Side-chain edits at the interface of a nanobody with 14-3-3 protein epsilon

Target, 14-3-3 protein epsilon: QLCCLVFFRKGDYNRYLAEFATDEERKNAAEASLKAYKEASDLAETDLKPTHPIRLGLALNFSVFYYEILNSPDRACRLAKQAFDDAIAELDTLNEDSYKDSTLIMQLLRDNLTLWTSDMHGEPGDQGQEQVEDLETEQS

Starting nanobody (VHH): QLQLVESGGGLVQAGGSMRLSCAASGTAEILSIGWHRQAPGKQRELVAKIVGGTPYYDDSVKGRFTISRDNTKNTVYLQMNSLKVEDTAVYYCAAISYSGEIERYWGQGTQVTVSS

Backbone model:
Amino acid sequence: QLCCLVFFRKGDYNRYLAEFATDEERKNAAEASLKAYKEASDLAETDLKPTHPIRLGLALNFSVFYYEILNSPDRACRLAKQAFDDAIAELDTLNEDSYKDSTLIMQLLRDNLTLWTSDMHGEPGDQGQEQVEDLETEQS
Amino acid sequence: QLQLVESGGGLVQAGGSMRLSCAASGTAEILSIGWHRQAPGKQRELVAKIVGGTPYYDDSVKGRFTISRDNTKNTVYLQMNSLKVEDTAVYYCAAISYSGEIERYWGQGTQVTVSS
């Protein structure tokens, strides 16, 4: 729904602010981002199926926020894994038209989980050039 | 790639029991595997599945059906007890696999007919 997208975009905006801020500015932007993502998540859980691209994209970006801004890899992984598993549980009922959009974002969630799990287990930073993946805020 | 072969369907009287099997073969990692059914004139609907070792059931079958998986045989089972005429449908094995991309597979289906 439109309301979920508004808070989703507000979360993204404030996450971008936090990325380039320090001290009190960073703290304020991170708090605003967290609040917005939580509001978006509550709406998505009420209004959207686990396979909906908006709900999946929100989970992706919110998990990146936990990992990169709050330095909380445990919460980032739990959120991404829960969103991935919830989507897998309902993916087989999804029509063919929606399947490709949803699985693309699920792949991004899986990529981040793989990357983050190797970091948490003490493996060196990846040998490839993989970066944490997120979605642009202007999905319509 | 993944292939799914169902077996075990047939005719059974109401109140009876039946066990369906789905053998999965191929090299892809299985993320989800389970059963859907389609009654005449109805949409295909979830019956039960296993996702990451956790079973999920549609409310209409909870307490009557049990899904289980034998990883050594790469086979999933649906034990159906206390069958009702409303359970009459074609039952499809379905899986979601990962081999670089997430892909969905369906079996050919097996008919289950519950007579009164």

The target site comprised helical residues from Phe84 to Glu90 and from Tyr99 to Arg110, with Leu91 and Asp92 in a loop between them. It offered hydrophobic side chains such as Phe84, Ile88 and Met106 alongside the charges of Asp92 and Arg110. Residues were numbered sequentially along each chain, not by an antibody scheme.

All structures and outcomes were computed, and none was measured experimentally. Each variant was compared with its parent, the best design up to that point.

(1) Lys49Phe/Val51Met altered the binder's CDR2. Lys49 had formed a salt bridge with target Asp92 and a hydrogen bond to the Ala89 backbone, and Val51 had rested against target Ile88 and Ala89. The variant was a far poorer predicted binder and could not be placed reliably on the target. Phenylalanine can make neither of the lysine's polar bonds, which may have contributed.

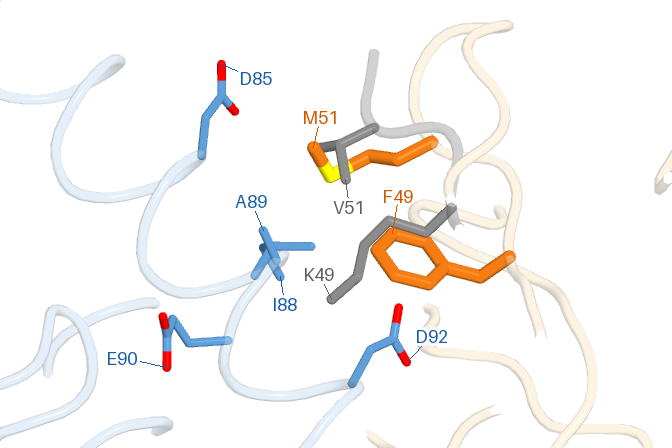
Lys49Phe/Val51Met near target Ile88, Ala89 and Asp92, with old side chains in gray, new ones in orange and target residues in blue. Each close-up shows one of several predicted models, with close polar atoms joined by dashes; the text goes by what most predictions agree on, which may be fewer bonds.

(2) Val51Trp/Glu103Met replaced the valine beside target Ile88 and Ala89 and a CDR3 glutamate that had no lasting contact. This design was expected to be a weaker binder. Its modelled position was uncertain, so crowding by the tryptophan remained only a possibility.

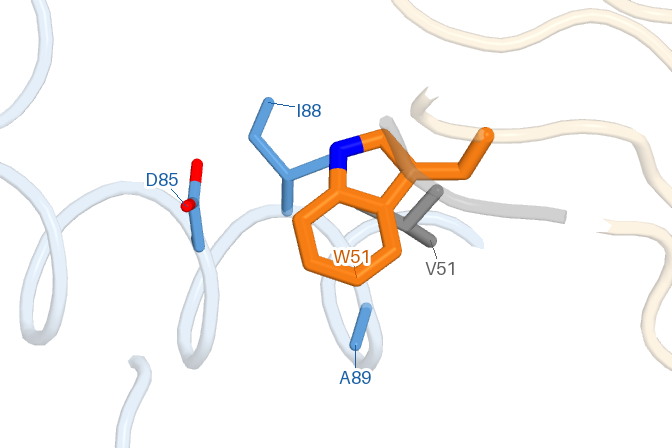
Val51Trp near target Asp85, Ile88 and Ala89.

(3) Arg104Phe changed a CDR3 residue that had only grazed target Asp92, Glu96 and Tyr99. The edit gave a better predicted binder, which became the parent. Phe104 lay against target Leu91, Asp92 and Tyr99, suggesting that a nonpolar ring covered this patch better than a flexible, charged chain.

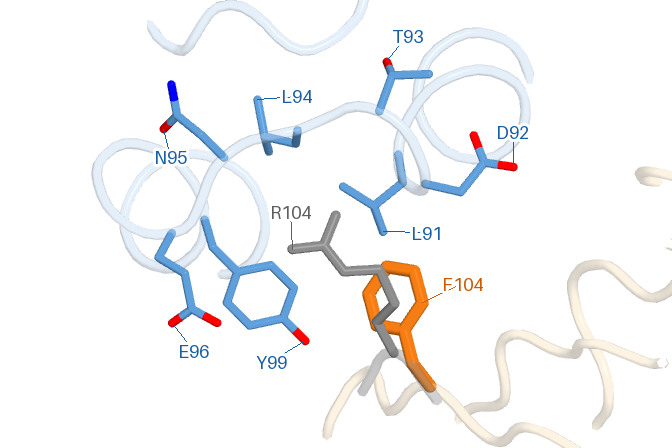
Arg104Phe near target Leu91, Asp92, Glu96 and Tyr99.

(4) Ser32Met/Phe104Tyr enlarged a CDR1 serine at the edge of target Ile88 and added a hydroxyl to the ring contacting target Leu91, Asp92 and Tyr99. A much weaker binder was expected, and no dependable binding arrangement emerged to show which edit was responsible.

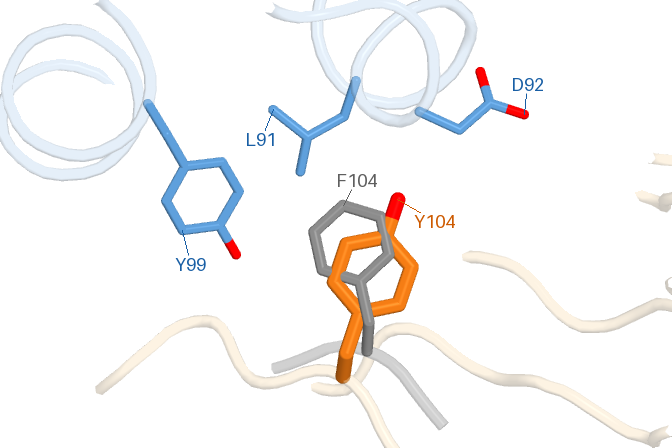
Phe104Tyr near target Leu91, Asp92 and Tyr99.

(5) Tyr56His/Gly100Leu replaced a CDR2 tyrosine lying on target Ala89 and a CDR3 glycine that brushed target Gln107. The result was a poorer predicted binder. His56 had no stable contact and Leu100 still only brushed Gln107, although binder Tyr98 now reached that residue. The loss at Ala89 may have outweighed this gain.

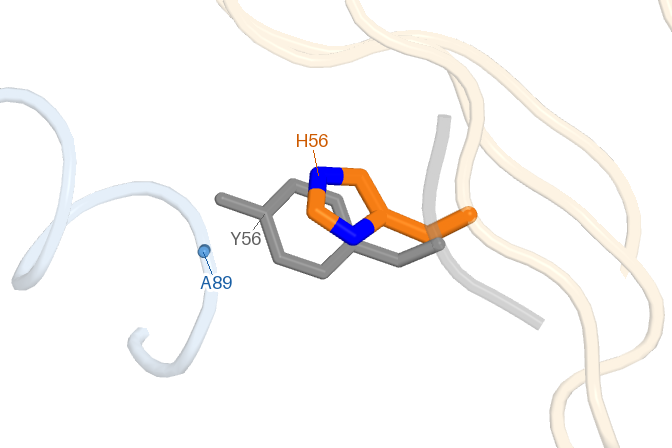
Tyr56His near target Ala89.

(6) Leu31Tyr/Ile33Met altered CDR1, where Leu31 had sat against target Phe84 and Ile88 and Ile33 had made no regular contact. Expected to be a stronger binder, the variant became the parent. Tyr31 kept the leucine's partners and also lay against target Arg110 and hydrogen-bonded to it, while binder Tyr98 gained contact with target Gln107. Met33 stayed out of the interface. Tyrosine plausibly suited a nonpolar patch with a polar rim, though its effect was not isolated.

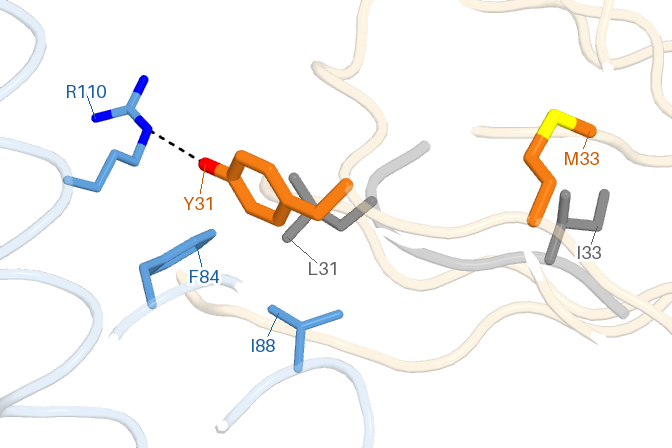
Leu31Tyr/Ile33Met near target Phe84, Ile88 and Arg110.

(7) Ser97Ala/Phe104Leu changed a CDR3 serine with no consistent target partner and the ring on target Leu91, Asp92 and Tyr99. This was a better predicted binder, and both edits were carried forward. Ala97 remained out of contact, while Leu104 met Asp92 and Tyr99 and made a backbone hydrogen bond to the latter. Binder His36 and Lys49 settled against Asp92. In exchange, Lys49 lost its packing against target Ala89, Val51 left target Ile88, and Ile102 lost its backbone bond to Tyr99. The pair may have allowed a closer fit around Asp92.

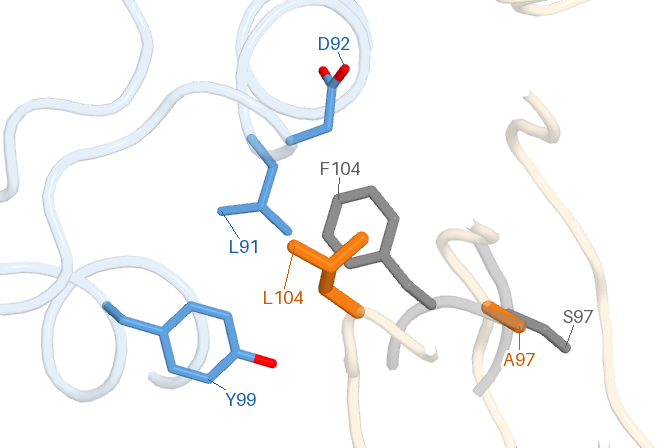
Ser97Ala/Phe104Leu near target Leu91, Asp92 and Tyr99.

(8) Val51Tyr/Glu103Val replaced the valine on target Ala89 and the glutamate that, in this parent, hydrogen-bonded to target Tyr99. The pair made a far poorer predicted binder. Tyr51 reached target Ile88 and hydrogen-bonded to Asp85, but Val103 scarcely met Tyr99 and binder Tyr98 left target Gln107. The new contacts apparently did not compensate for those lost.

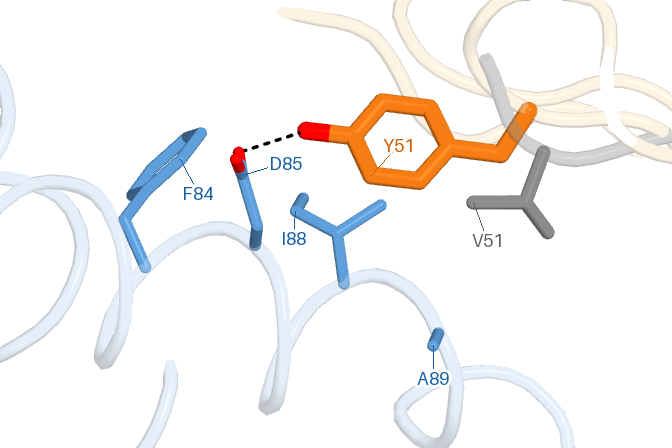
Val51Tyr near target Asp85, Ile88 and Ala89.

(9) Glu103Phe changed only the residue hydrogen-bonded to target Tyr99. The variant was expected to be a weaker binder than the parent. Phe103 rested on Tyr99 without that bond, which suggested that a polar partner was worth more here than contact between rings.

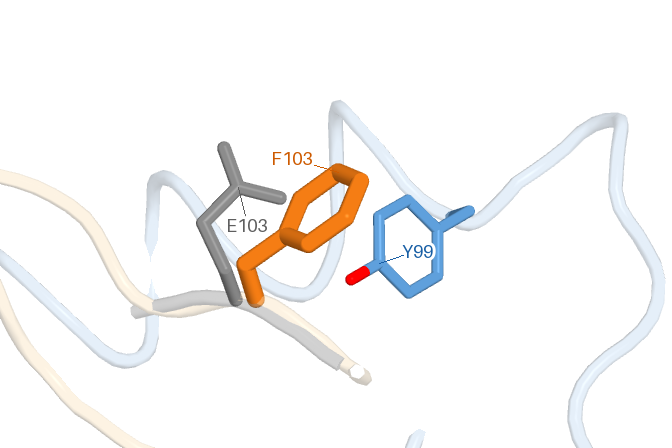
Glu103Phe near target Tyr99.

(10) Ser32Lys put a long, positive side chain where serine had lightly touched target Ile88. It produced a much poorer predicted binder. Lys32 lay along Ile88, hydrogen-bonded to the target backbone at Ile88 and Ala89, and formed a salt bridge with Asp92. However, binder Lys49 lost its own bridge, and neither it nor His36 remained packed against Asp92. The new lysine seemed to compete for a partner that was already engaged.

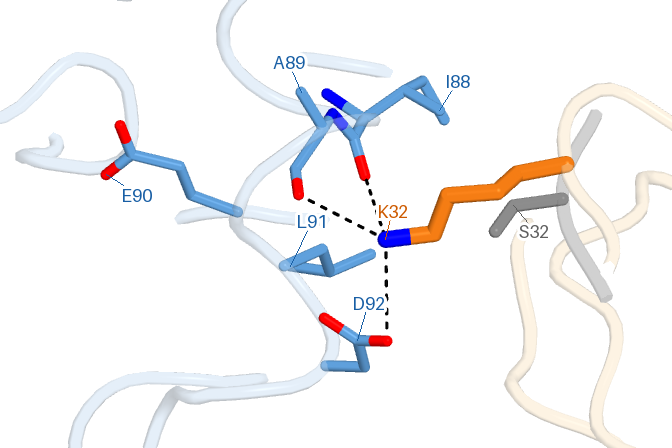
Ser32Lys near target Ile88, Ala89 and Asp92.

(11) Glu29Gly/Tyr31Phe changed the CDR1 partners of target Arg110, which had a salt bridge with Glu29 and a hydrogen bond with Tyr31. The expectation was a far weaker binder. Phe31 still covered target Phe84 and Ile88, but both polar links to Arg110 were gone, the likely cause of the decline.

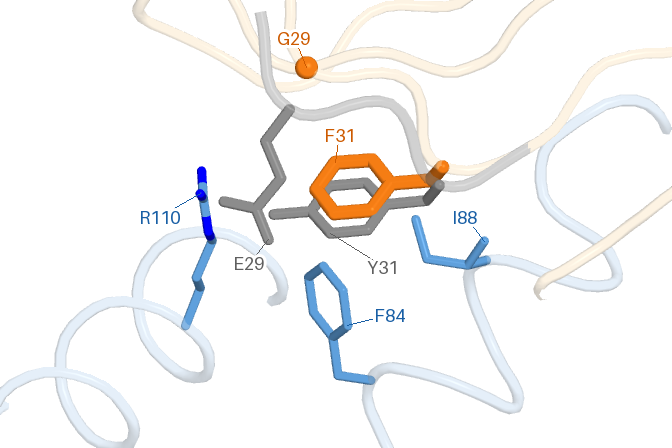
Glu29Gly/Tyr31Phe near target Phe84, Ile88 and Arg110.

(12) Ser32Val/Glu103Met replaced the serine bordering target Ile88 and the glutamate bonded to target Tyr99. Relative to the parent, it was a much poorer predicted binder. The new side chains only skimmed those residues, while binder His36 lost its hydrogen bond to target Asp92 and binder Ile96 left Ile88. The disturbance therefore appeared to spread beyond the edited positions.

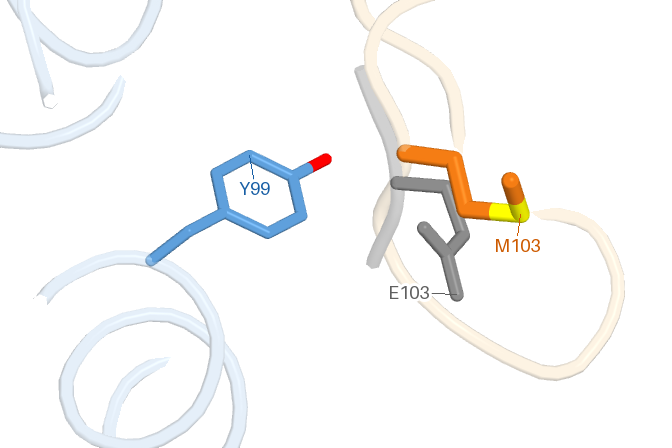
Glu103Met near target Tyr99.

(13) Tyr98Phe/Gly100Pro altered the CDR3 ring lying on target Gln107 and Arg110 and the glycine at the margin of Gln107. The variant was about as good a predicted binder as the parent, which was retained. Phe98 kept the same partners, Pro100 remained marginal, and binder Ile102 gained contact with Arg110. The ring at 98 probably mattered more than its hydroxyl.

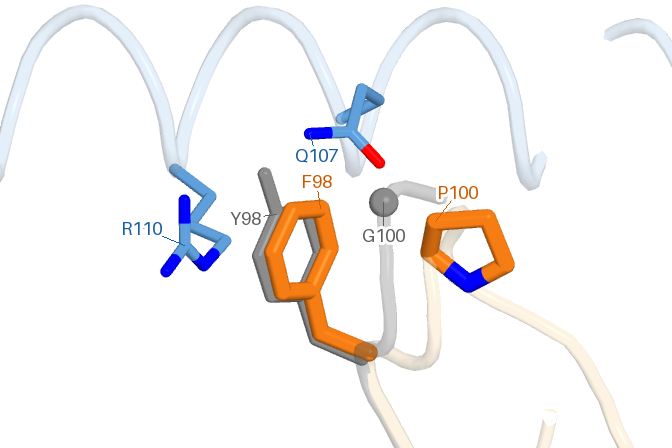
Tyr98Phe/Gly100Pro near target Gln107 and Arg110.

(14) Ile96Leu/Leu104Lys changed the CDR3 isoleucine on target Ile88 and Leu91 and the leucine on target Asp92 and Tyr99. This design was expected to be a much weaker binder. Leu96 preserved the isoleucine's contacts, but Lys104 hardly reached Asp92 or Tyr99, and the backbone bond to Tyr99 passed to binder Ile102. Binder His36 and Lys49 lost packing against Asp92, and His36 also lost its hydrogen bond. As with the original arginine, a positive charge at 104 seemed ill suited despite the nearby aspartate.

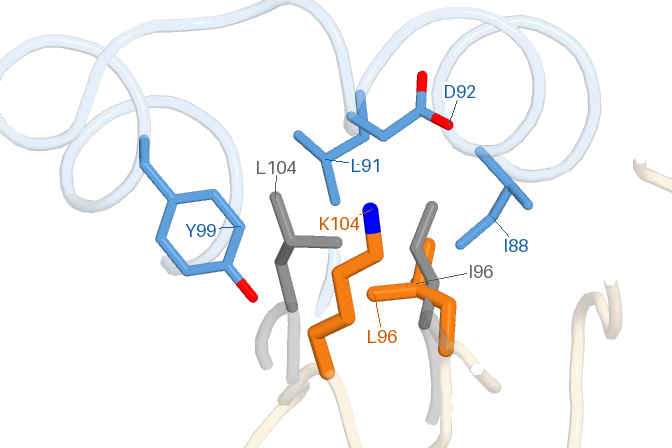
Ile96Leu/Leu104Lys near target Ile88, Leu91, Asp92 and Tyr99.

(15) Tyr31Leu/Leu104Gln replaced the tyrosine bonded to target Arg110 and the leucine against target Asp92 and Tyr99. A far poorer predicted binder resulted. Leu31 held only target Phe84 and Ile88, and Gln104 only Asp92, while CDR2 packing shifted from Asp92 toward Ile88 and Ala89. Losing the bonds to Arg110 and Tyr99 was a likely explanation.

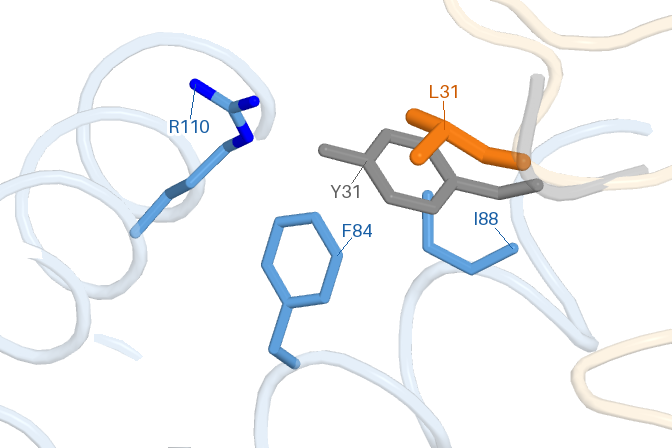
Tyr31Leu near target Phe84, Ile88 and Arg110.

(16) Tyr31Phe/Val51Phe put phenylalanines in place of the tyrosine bonded to target Arg110 and the valine on target Ala89. The variant was expected to be a far weaker binder. Phe31 stayed on target Phe84 and Ile88 without the Arg110 bond, Phe51 spread over Asp85, Ile88 and Ala89, and binder Tyr98 left target Gln107. The missing hydroxyl, the added bulk or both may have been responsible.

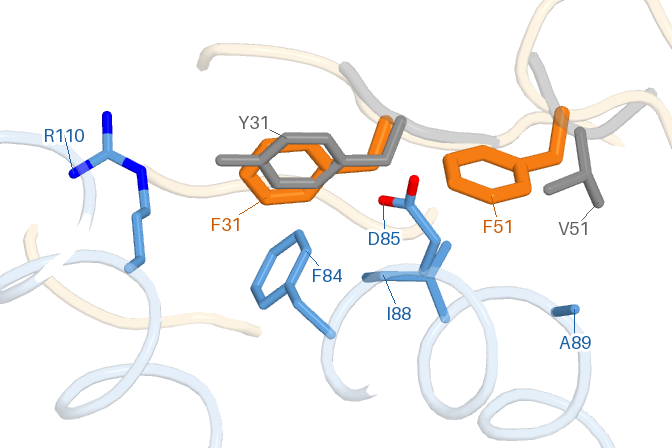
Tyr31Phe/Val51Phe near target Phe84, Asp85, Ile88, Ala89 and Arg110.

The best design was variant 7, which carried Leu31Tyr/Ile33Met/Ser97Ala/Arg104Leu relative to the start. It was a far better predicted binder than the starting nanobody, and its interface was modelled with confidence.

Final design: QLQLVESGGGLVQAGGSMRLSCAASGTAEIYSMGWHRQAPGKQRELVAKIVGGTPYYDDSVKGRFTISRDNTKNTVYLQMNSLKVEDTAVYYCAAIAYSGEIELYWGQGTQVTVSS

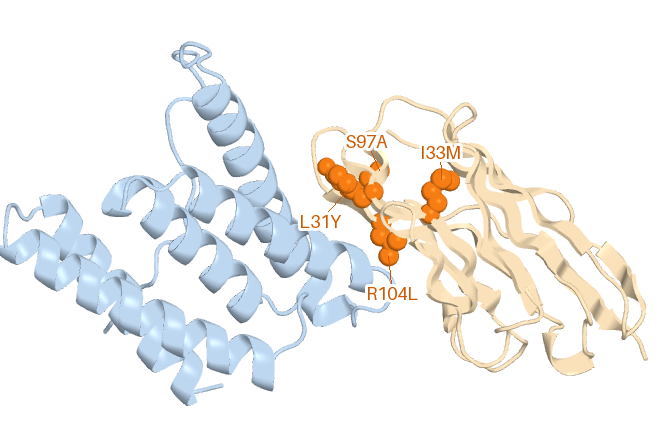
The final complex, with the target in pale blue, the binder in pale orange and side chains that differ from the start as orange spheres.

Overall, the predictions favored hydrophobic contacts flanked by specific polar bonds. Binder Tyr31, Ile96 and Ile102 together covered target Phe84, Ile88, Leu91 and Met106. Target Arg110 was best served by an acid at binder position 29, a tyrosine at 31 and an aromatic ring at 98. Target Asp92 paired with binder Lys49 and framework His36, while target Tyr99 favored a hydrogen-bonding glutamate at 103 and a nonpolar residue such as leucine at 104.

The predictions disfavored a competing lysine at binder position 32 and a nonpolar replacement at 103. On the evidence of paired edits only, they also argued against other enlargements at 32, bulk at 51, lysine or glutamine at 104, and removal of the polar links to target Arg110 or Asp92. New contacts were generally not favored when they came at the cost of those links.